Researcher: The target is the AlpA family transcriptional regulator from Bradyrhizobium, perhaps only one domain of it.
Target sequence: MSEVLYLKSAQVRARYGGASDMWIVRRMRDDGFPEPVYFGAQRFWRERDLVTWEKQQIKSPKERPARDMRRVRAAKKVVRA
Starting nanobody, with each chain numbered straight through from its first residue: EVQLVESGGGLVQAGGSLRLSCAASGSISIIILSRWYRQAPGKQRELVASIRGNGRTYYVDSVKGRFTISRDNAENTLYLQMNSLKPEDTAVYYCWDFRYGGRLSRYWGQGTQVTVSS

The two are predicted to dock like this:
Amino acid sequence: MSEVLYLKSAQVRARYGGASDMWIVRRMRDDGFPEPVYFGAQRFWRERDLVTWEKQQIKSPKERPARDMRRVRAAKKVVRA
Amino acid sequence: EVQLVESGGGLVQAGGSLRLSCAASGSISIIILSRWYRQAPGKQRELVASIRGNGRTYYVDSVKGRFTISRDNAENTLYLQMNSLKPEDTAVYYCWDFRYGGRLSRYWGQGTQVTVSS
Repeated sequence: MSEVLYLKSAQVRARYGGASDMWIVRRMRDDGFPEPVYFGAQRFWRERDLVTWEKQQIKSPKERPARDMRRVRAAKKVVRA
Repeated sequence: EVQLVESGGGLVQAGGSLRLSCAASGSISIIILSRWYRQAPGKQRELVASIRGNGRTYYVDSVKGRFTISRDNAENTLYLQMNSLKPEDTAVYYCWDFRYGGRLSRYWGQGTQVTVSS
């Protein structure tokens, strides 16, 4: 019987070296990072799904086109204004 | 707060085409993932297609090659182009978004009916 471990956002961030919430958002948006599961209003990630994703990243690291940093910087500038 | 409104459904003959639209309105947020689901009478809602915020797509086998999911970010609108329609495609079609605007949130549209006659 396999054990199922559920991680909160803080534990997921710690797993990846203190990554930000936005790092998780970008990984889900761009790199197939698993979406959370919900129990009531609370969200969790299954550790097994993270392990599967990590194996895919290690086996097949992708060369990615440069992200459009002009859009990201413009969005940050607008928020500051 | 985001509201999703589907349009473009209707009655079409087998072999025909329809394009569904899902217009989003409300607060600015980052789109992580968008999906189309469908629900035929007496059946459970099922995934049809998905598109990530970076544009990568996925389709269930029954619609591969016939349906195309796309997004127009300037118009904040998700599309489903449906070609070579079959009677078994008859269903209510729902759009769904997973977004981040300071918190992670999921949104559903109210649905649009697609009916494919033989």
The effects discussed here are what a structure prediction model expects, and real binding may differ.
The first mutant is L104E, in CDR3. What does L104 do, and what happens with glutamate there?

Modeller: In the starting design, L104 lies against the target's M28, R43 and W45. Predicted affinity is much lower for the mutant, so the start remains the working design. E104 does form a salt bridge with the target's R43, but its contacts with M28 and W45 are gone. Probably one charge pair doesn't repay the loss of a greasy side chain from a largely nonpolar patch.

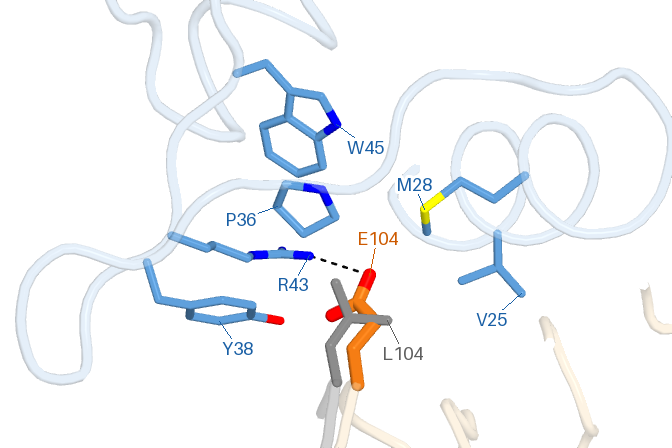
Close-up of L104E, with the old side chain in gray, the new one in orange and the target's V25, M28, P36, Y38, R43 and W45 in blue. In every panel, a dashed line is a polar contact in that particular model; the description keeps to bonds found in a majority of the models.

Researcher: Now CDR1. What about the swap I32D?

Modeller: I32 rests on the target's V25 and M28, both on a helix. With aspartate, predicted affinity drops a long way, and the working design is unchanged. The model can't place D32 reliably, so its new contacts are unknown. A likely reason is that a charged side chain is a poor match for two nonpolar neighbours.

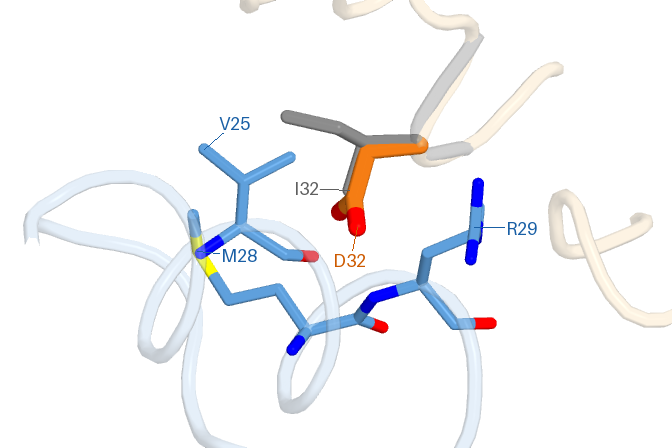
Close-up of I32D, the variant laid onto the earlier design's pose, near the target's V25, M28 and R29.

Researcher: The next mutant carries two swaps, G53N in CDR2 and L104F in CDR3. What do those positions touch beforehand?

Modeller: G53 makes only slight contact with the target's R29, while L104 covers M28, R43 and W45. Together the swaps give a much lower predicted affinity, and neither is kept. Neither new side chain has a trustworthy placement, so the contacts can't explain the fall, and nothing here tells us which swap causes it.

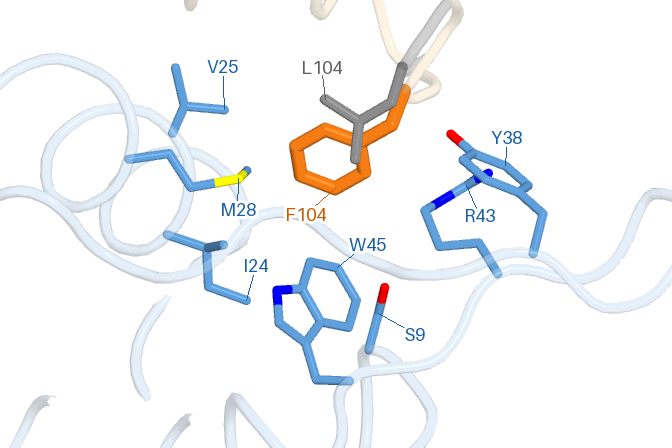
Close-up of L104F, with the target's S9, I24, V25, M28, Y38, R43 and W45.

Researcher: And N54D, in CDR2?

Modeller: The side chain of N54 hydrogen-bonds to the backbone of the target's D30 and also lies against that residue. Predicted affinity is lower with aspartate, though the drop is smaller than those so far, and N54 stays. D54 still touches D30, but now two negative charges sit close together. Their repulsion is the likely cost.

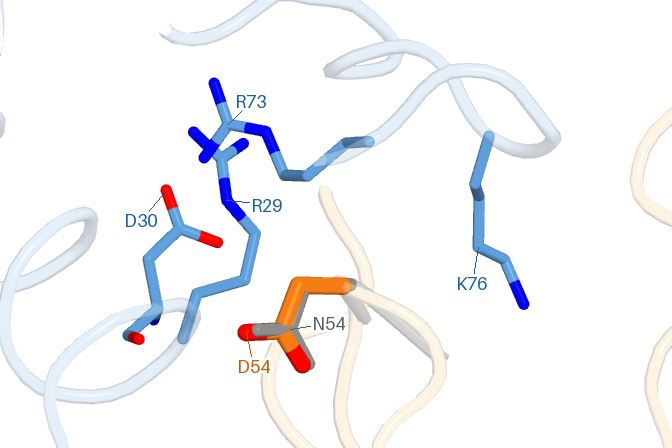
Close-up of N54D, the old binder laid onto the new pose, with the target's R29, D30, R73 and K76.

Researcher: Another pair: L33I in CDR1 with R52K in CDR2. How does that mutant compare?

Modeller: Before the swaps, L33 only grazes the target's E35. R52 does more: its side chain hydrogen-bonds to the backbone of M28 and lies against G32. Predicted affinity comes out about the same, and the working design keeps L33 and R52. I33 sits more fully against E35, whereas K52 loses the hydrogen bond and has only light contact with R29 and G32. A small gain and a small loss may be cancelling, but the pair can't show that.

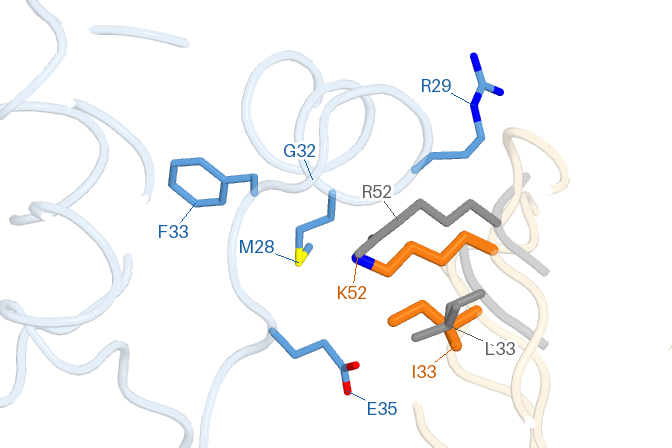
Close-up of L33I and R52K, with the target's M28, R29, G32, F33 and E35.

Researcher: Back to CDR3, with L104M on its own. What does methionine do there?

Modeller: The leucine it replaces touches M28, R43 and W45 of the target. Predicted affinity is higher, so L104M is carried forward into the working design. M104 keeps those three contacts, adds I24 and V25, and its backbone hydrogen-bonds to R43. The whole pose shifts somewhat, and the binder's N54 now also reaches R29. Methionine's longer, flexible, nonpolar chain probably helps it cover more of this surface.

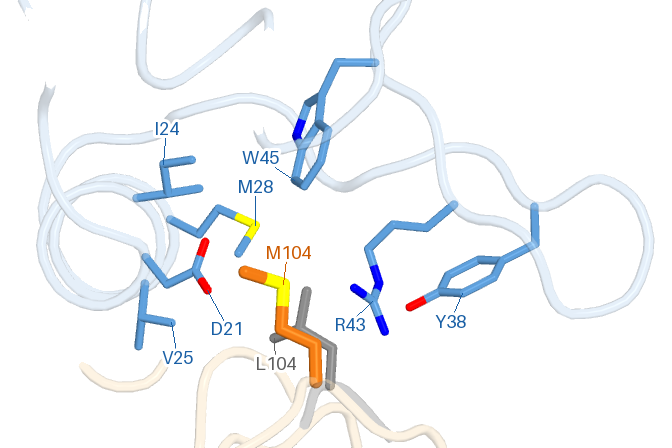
Close-up of L104M, with the target's D21, I24, V25, M28, Y38, R43 and W45.

Researcher: With M104 in place, the next mutant pairs R52S and G53S in CDR2. What is at stake?

Modeller: R52 holds the backbone of the target's M28 through a side-chain hydrogen bond, and G53 lightly touches R29. The double mutant has a much lower predicted affinity and is dropped. The model gives no dependable position for either serine. Losing arginine's length and positive charge may contribute, but G53S can't be ruled out as the cause.

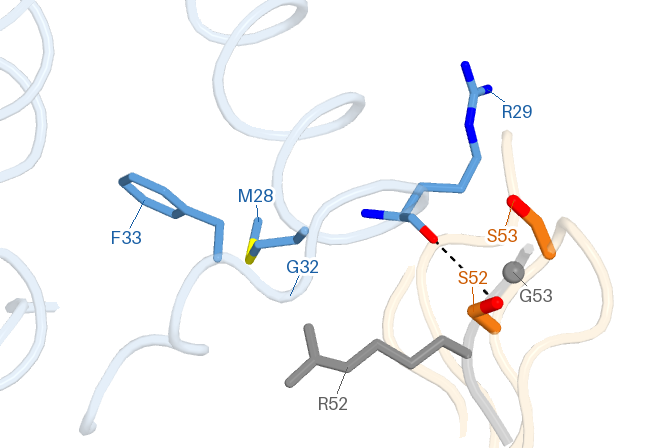
Close-up of R52S and G53S, with the target's M28, R29, G32 and F33.

Researcher: Same two positions, different residues: R52G and G53M?

Modeller: The starting contacts are those just described, R52 to the backbone of M28 and G53 faintly against R29. Again predicted affinity falls far, and the working design keeps both original residues. Neither G52 nor M53 is placed with confidence. Glycine has no side chain to replace arginine's reach, which is a plausible part of the loss, though the bulkier M53 may matter too.

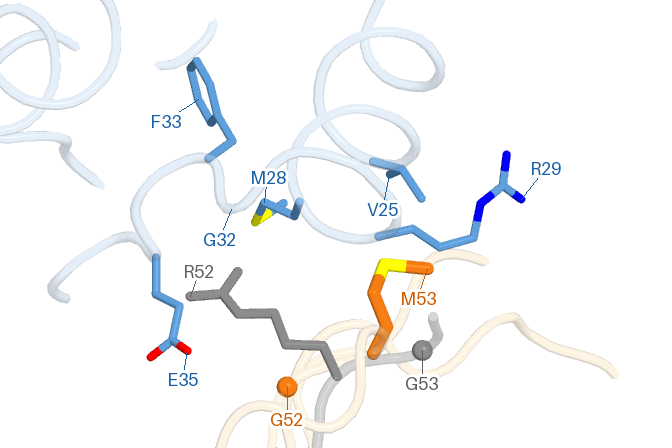
Close-up of R52G and G53M, with the target's V25, M28, R29, G32, F33 and E35.

Researcher: Now L33I returns, this time alongside M104Y. What do the two positions contact first?

Modeller: In the working design, L33 lies against the target's E35. M104 covers I24, V25, M28, R43 and W45, with its backbone hydrogen-bonded to R43. Predicted affinity is higher for this pair, and both swaps are carried forward. I33 keeps the E35 contact. Y104 gives up I24 but holds the other four residues and the backbone hydrogen bond. A broad aromatic ring may suit this patch, although the pair doesn't reveal how much each swap adds.

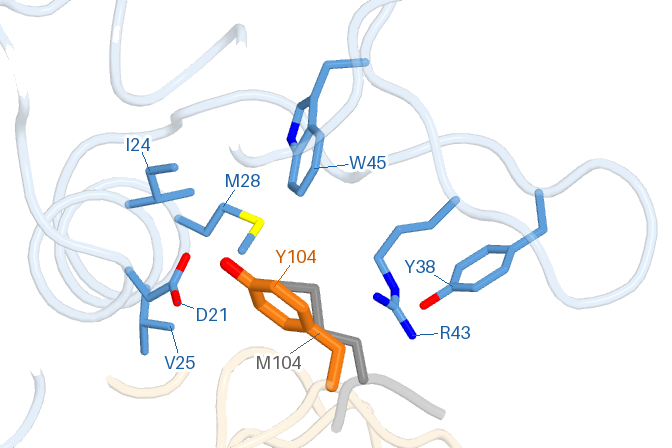
Close-up of M104Y, with the target's D21, I24, V25, M28, Y38, R43 and W45.

Researcher: What if that tyrosine becomes glutamine, Y104Q?

Modeller: Y104 is the residue touching V25, M28, R43 and W45, with its backbone bonded to R43. Predicted affinity is much lower with glutamine, so Y104 stays. Q104 keeps no lasting contact with the target. Its neighbour S105 picks up a hydrogen bond to the target's Y38, which evidently doesn't make up the difference. Glutamine is polar and has no ring, so it is probably a weak substitute on this surface.

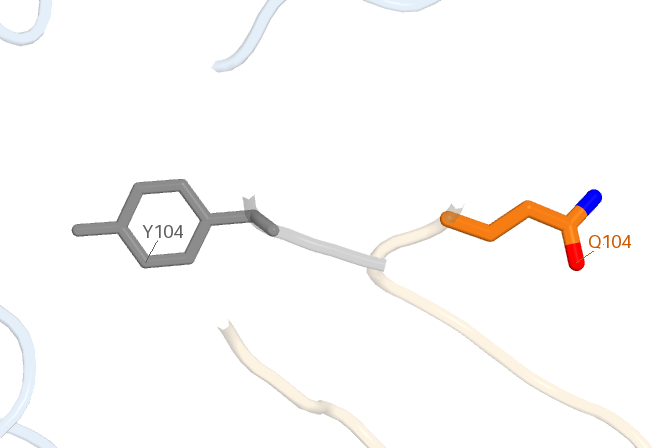
Close-up of Y104Q, the old binder laid onto the new pose, with no target residue close enough to be drawn.

Researcher: And a larger aromatic there, Y104W?

Modeller: The tyrosine's contacts are the same four residues, plus the backbone hydrogen bond to R43. Predicted affinity barely moves, and the working design keeps tyrosine. W104 touches all four and extends to D21 and I24, but the hydrogen bond to R43 is no longer seen. The wider reach and the lost bond may roughly balance.

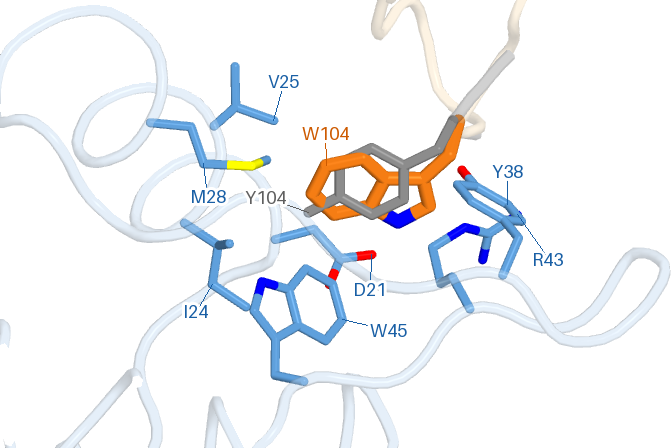
Close-up of Y104W, with the target's D21, I24, V25, M28, Y38, R43 and W45.

Researcher: In CDR1, what does I32P do?

Modeller: I32 still sits on the target's V25 and M28. The proline mutant has a much lower predicted affinity and isn't kept. Oddly, P32 touches V25 and M28 as well, and adds R29, so the contacts don't explain the result. The pose does shift, and proline's rigid ring may force the loop into a less suitable shape.

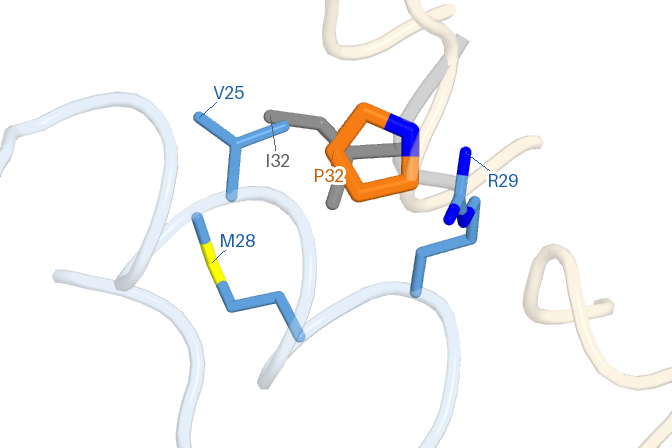
Close-up of I32P, with the target's V25, M28 and R29.

Researcher: Next is R35L, also in CDR1. What is R35 doing?

Modeller: It forms a salt bridge with the target's E35, which sits in a loop. With leucine, predicted affinity is far lower, and R35 remains. L35 has no reliable placement, but it carries no charge, so it can't pair with E35. That lost attraction is the likely reason.

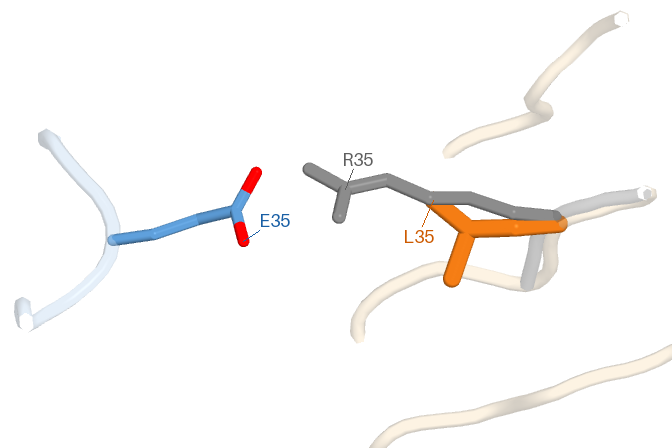
Close-up of R35L, the variant laid onto the earlier design's pose, near the target's E35.

Researcher: What about keeping the charge, with R35K?

Modeller: The contact at issue is the same salt bridge to the target's E35. Here predicted affinity is higher, and K35 joins the working design. Lysine makes the salt bridge too, which fits a need for positive charge. Why it should do better than arginine isn't clear from the contacts.

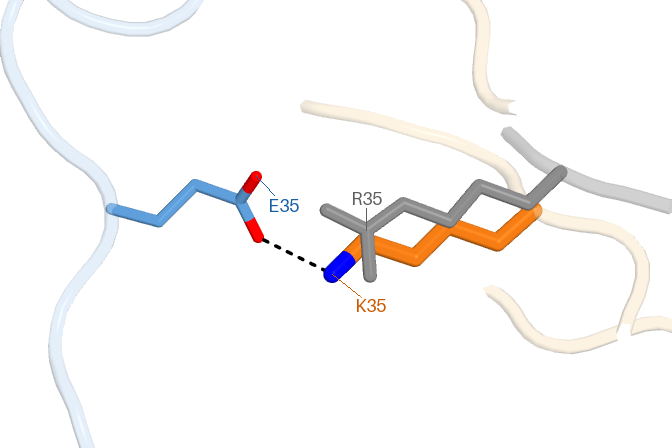
Close-up of R35K, with the target's E35.

Researcher: Then a pair across two loops: I32M in CDR1 and Y100T in CDR3.

Modeller: I32 contacts V25 and M28, while Y100 covers the target's D21, M22 and V25. The mutant's predicted affinity is much lower, and both original residues stay. M32 keeps both of its contacts, but T100 touches only V25. A new backbone-to-backbone hydrogen bond between the binder's G53 and the target's R29 doesn't rescue it. Threonine's small size is a plausible cause, though I32M isn't cleared.

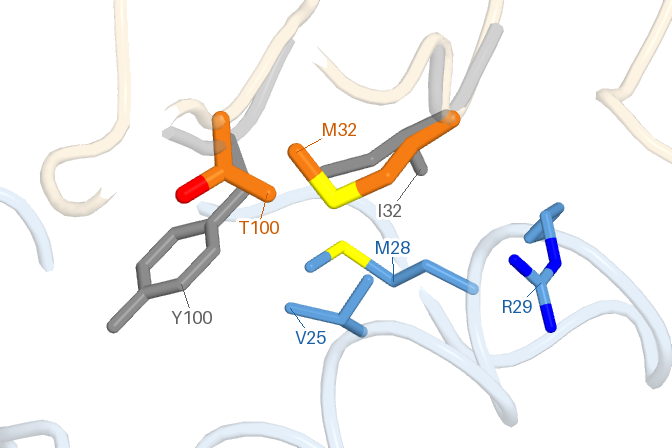
Close-up of I32M and Y100T, the old binder laid onto the new pose, with the target's V25, M28 and R29.

Researcher: I32M also appears with a neighbouring swap, I31E. How does that mutant fare?

Modeller: I31 has only a faint contact with the target's R29, and I32 has its usual place on V25 and M28. Predicted affinity is again far lower, so the working design is unchanged. Neither E31 nor M32 is placed reliably. The contacts offer no explanation, and the two swaps can't be separated.

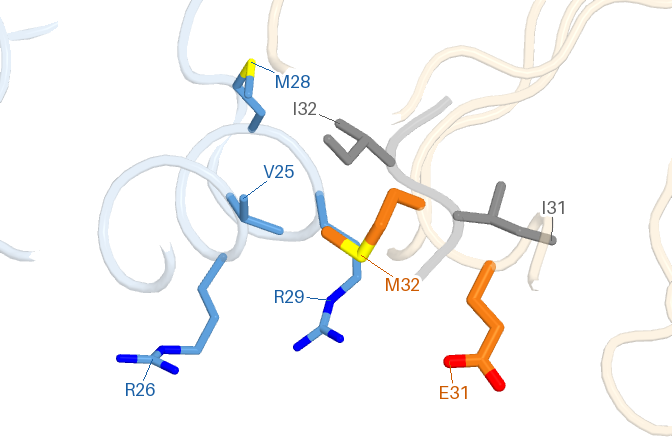
Close-up of I31E and I32M, the variant laid onto the earlier design's pose, near the target's V25, R26, M28 and R29.

Researcher: Which design is the best overall, then?

Modeller: The one carrying L33I, R35K and L104Y. Its predicted affinity is much higher than the starting design's, and its modelled interface is confident.
Final sequence: EVQLVESGGGLVQAGGSLRLSCAASGSISIIIISKWYRQAPGKQRELVASIRGNGRTYYVDSVKGRFTISRDNAENTLYLQMNSLKPEDTAVYYCWDFRYGGRYSRYWGQGTQVTVSS

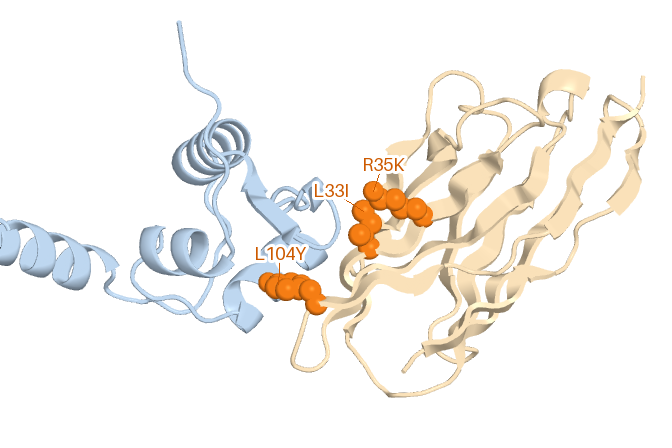
The whole final complex, with the target in pale blue, the binder in pale orange and the side chains that differ from the start as orange spheres.

Researcher: So what does this target want from a binder?

Modeller: The predictions favor a large, mostly nonpolar side chain at 104, set against the target's V25, M28, R43 and W45. Methionine, tyrosine and tryptophan all do well there, while glutamate and glutamine do badly. Phenylalanine was tried only with G53N, so it remains open.

Position 35 wants a positive charge facing the target's E35, with lysine favored over arginine and leucine poor. At 32, isoleucine suits V25 and M28; aspartate and proline are both costly, and methionine was never tested alone. At 54, asparagine is better than aspartate, which brings a second negative charge up to D30.

Other lessons are softer. R52 is best kept: lysine was tolerated alongside L33I, but serine and glycine came with changes at G53 in mutants that fell far. G53 is also safest left alone, since no change there was tested singly. Y100 looks useful for covering D21 and M22, though its one swap came with I32M. I33 is compatible with the best design, but its own share is unknown.

I30, F98 and R106 also line the modelled interface, against M22, against M28 and P36, and against Y38 in turn. No swap tested them, so keeping them is the cautious choice. Above all, avoid putting acidic or small polar groups where the binder covers the target's nonpolar helix face.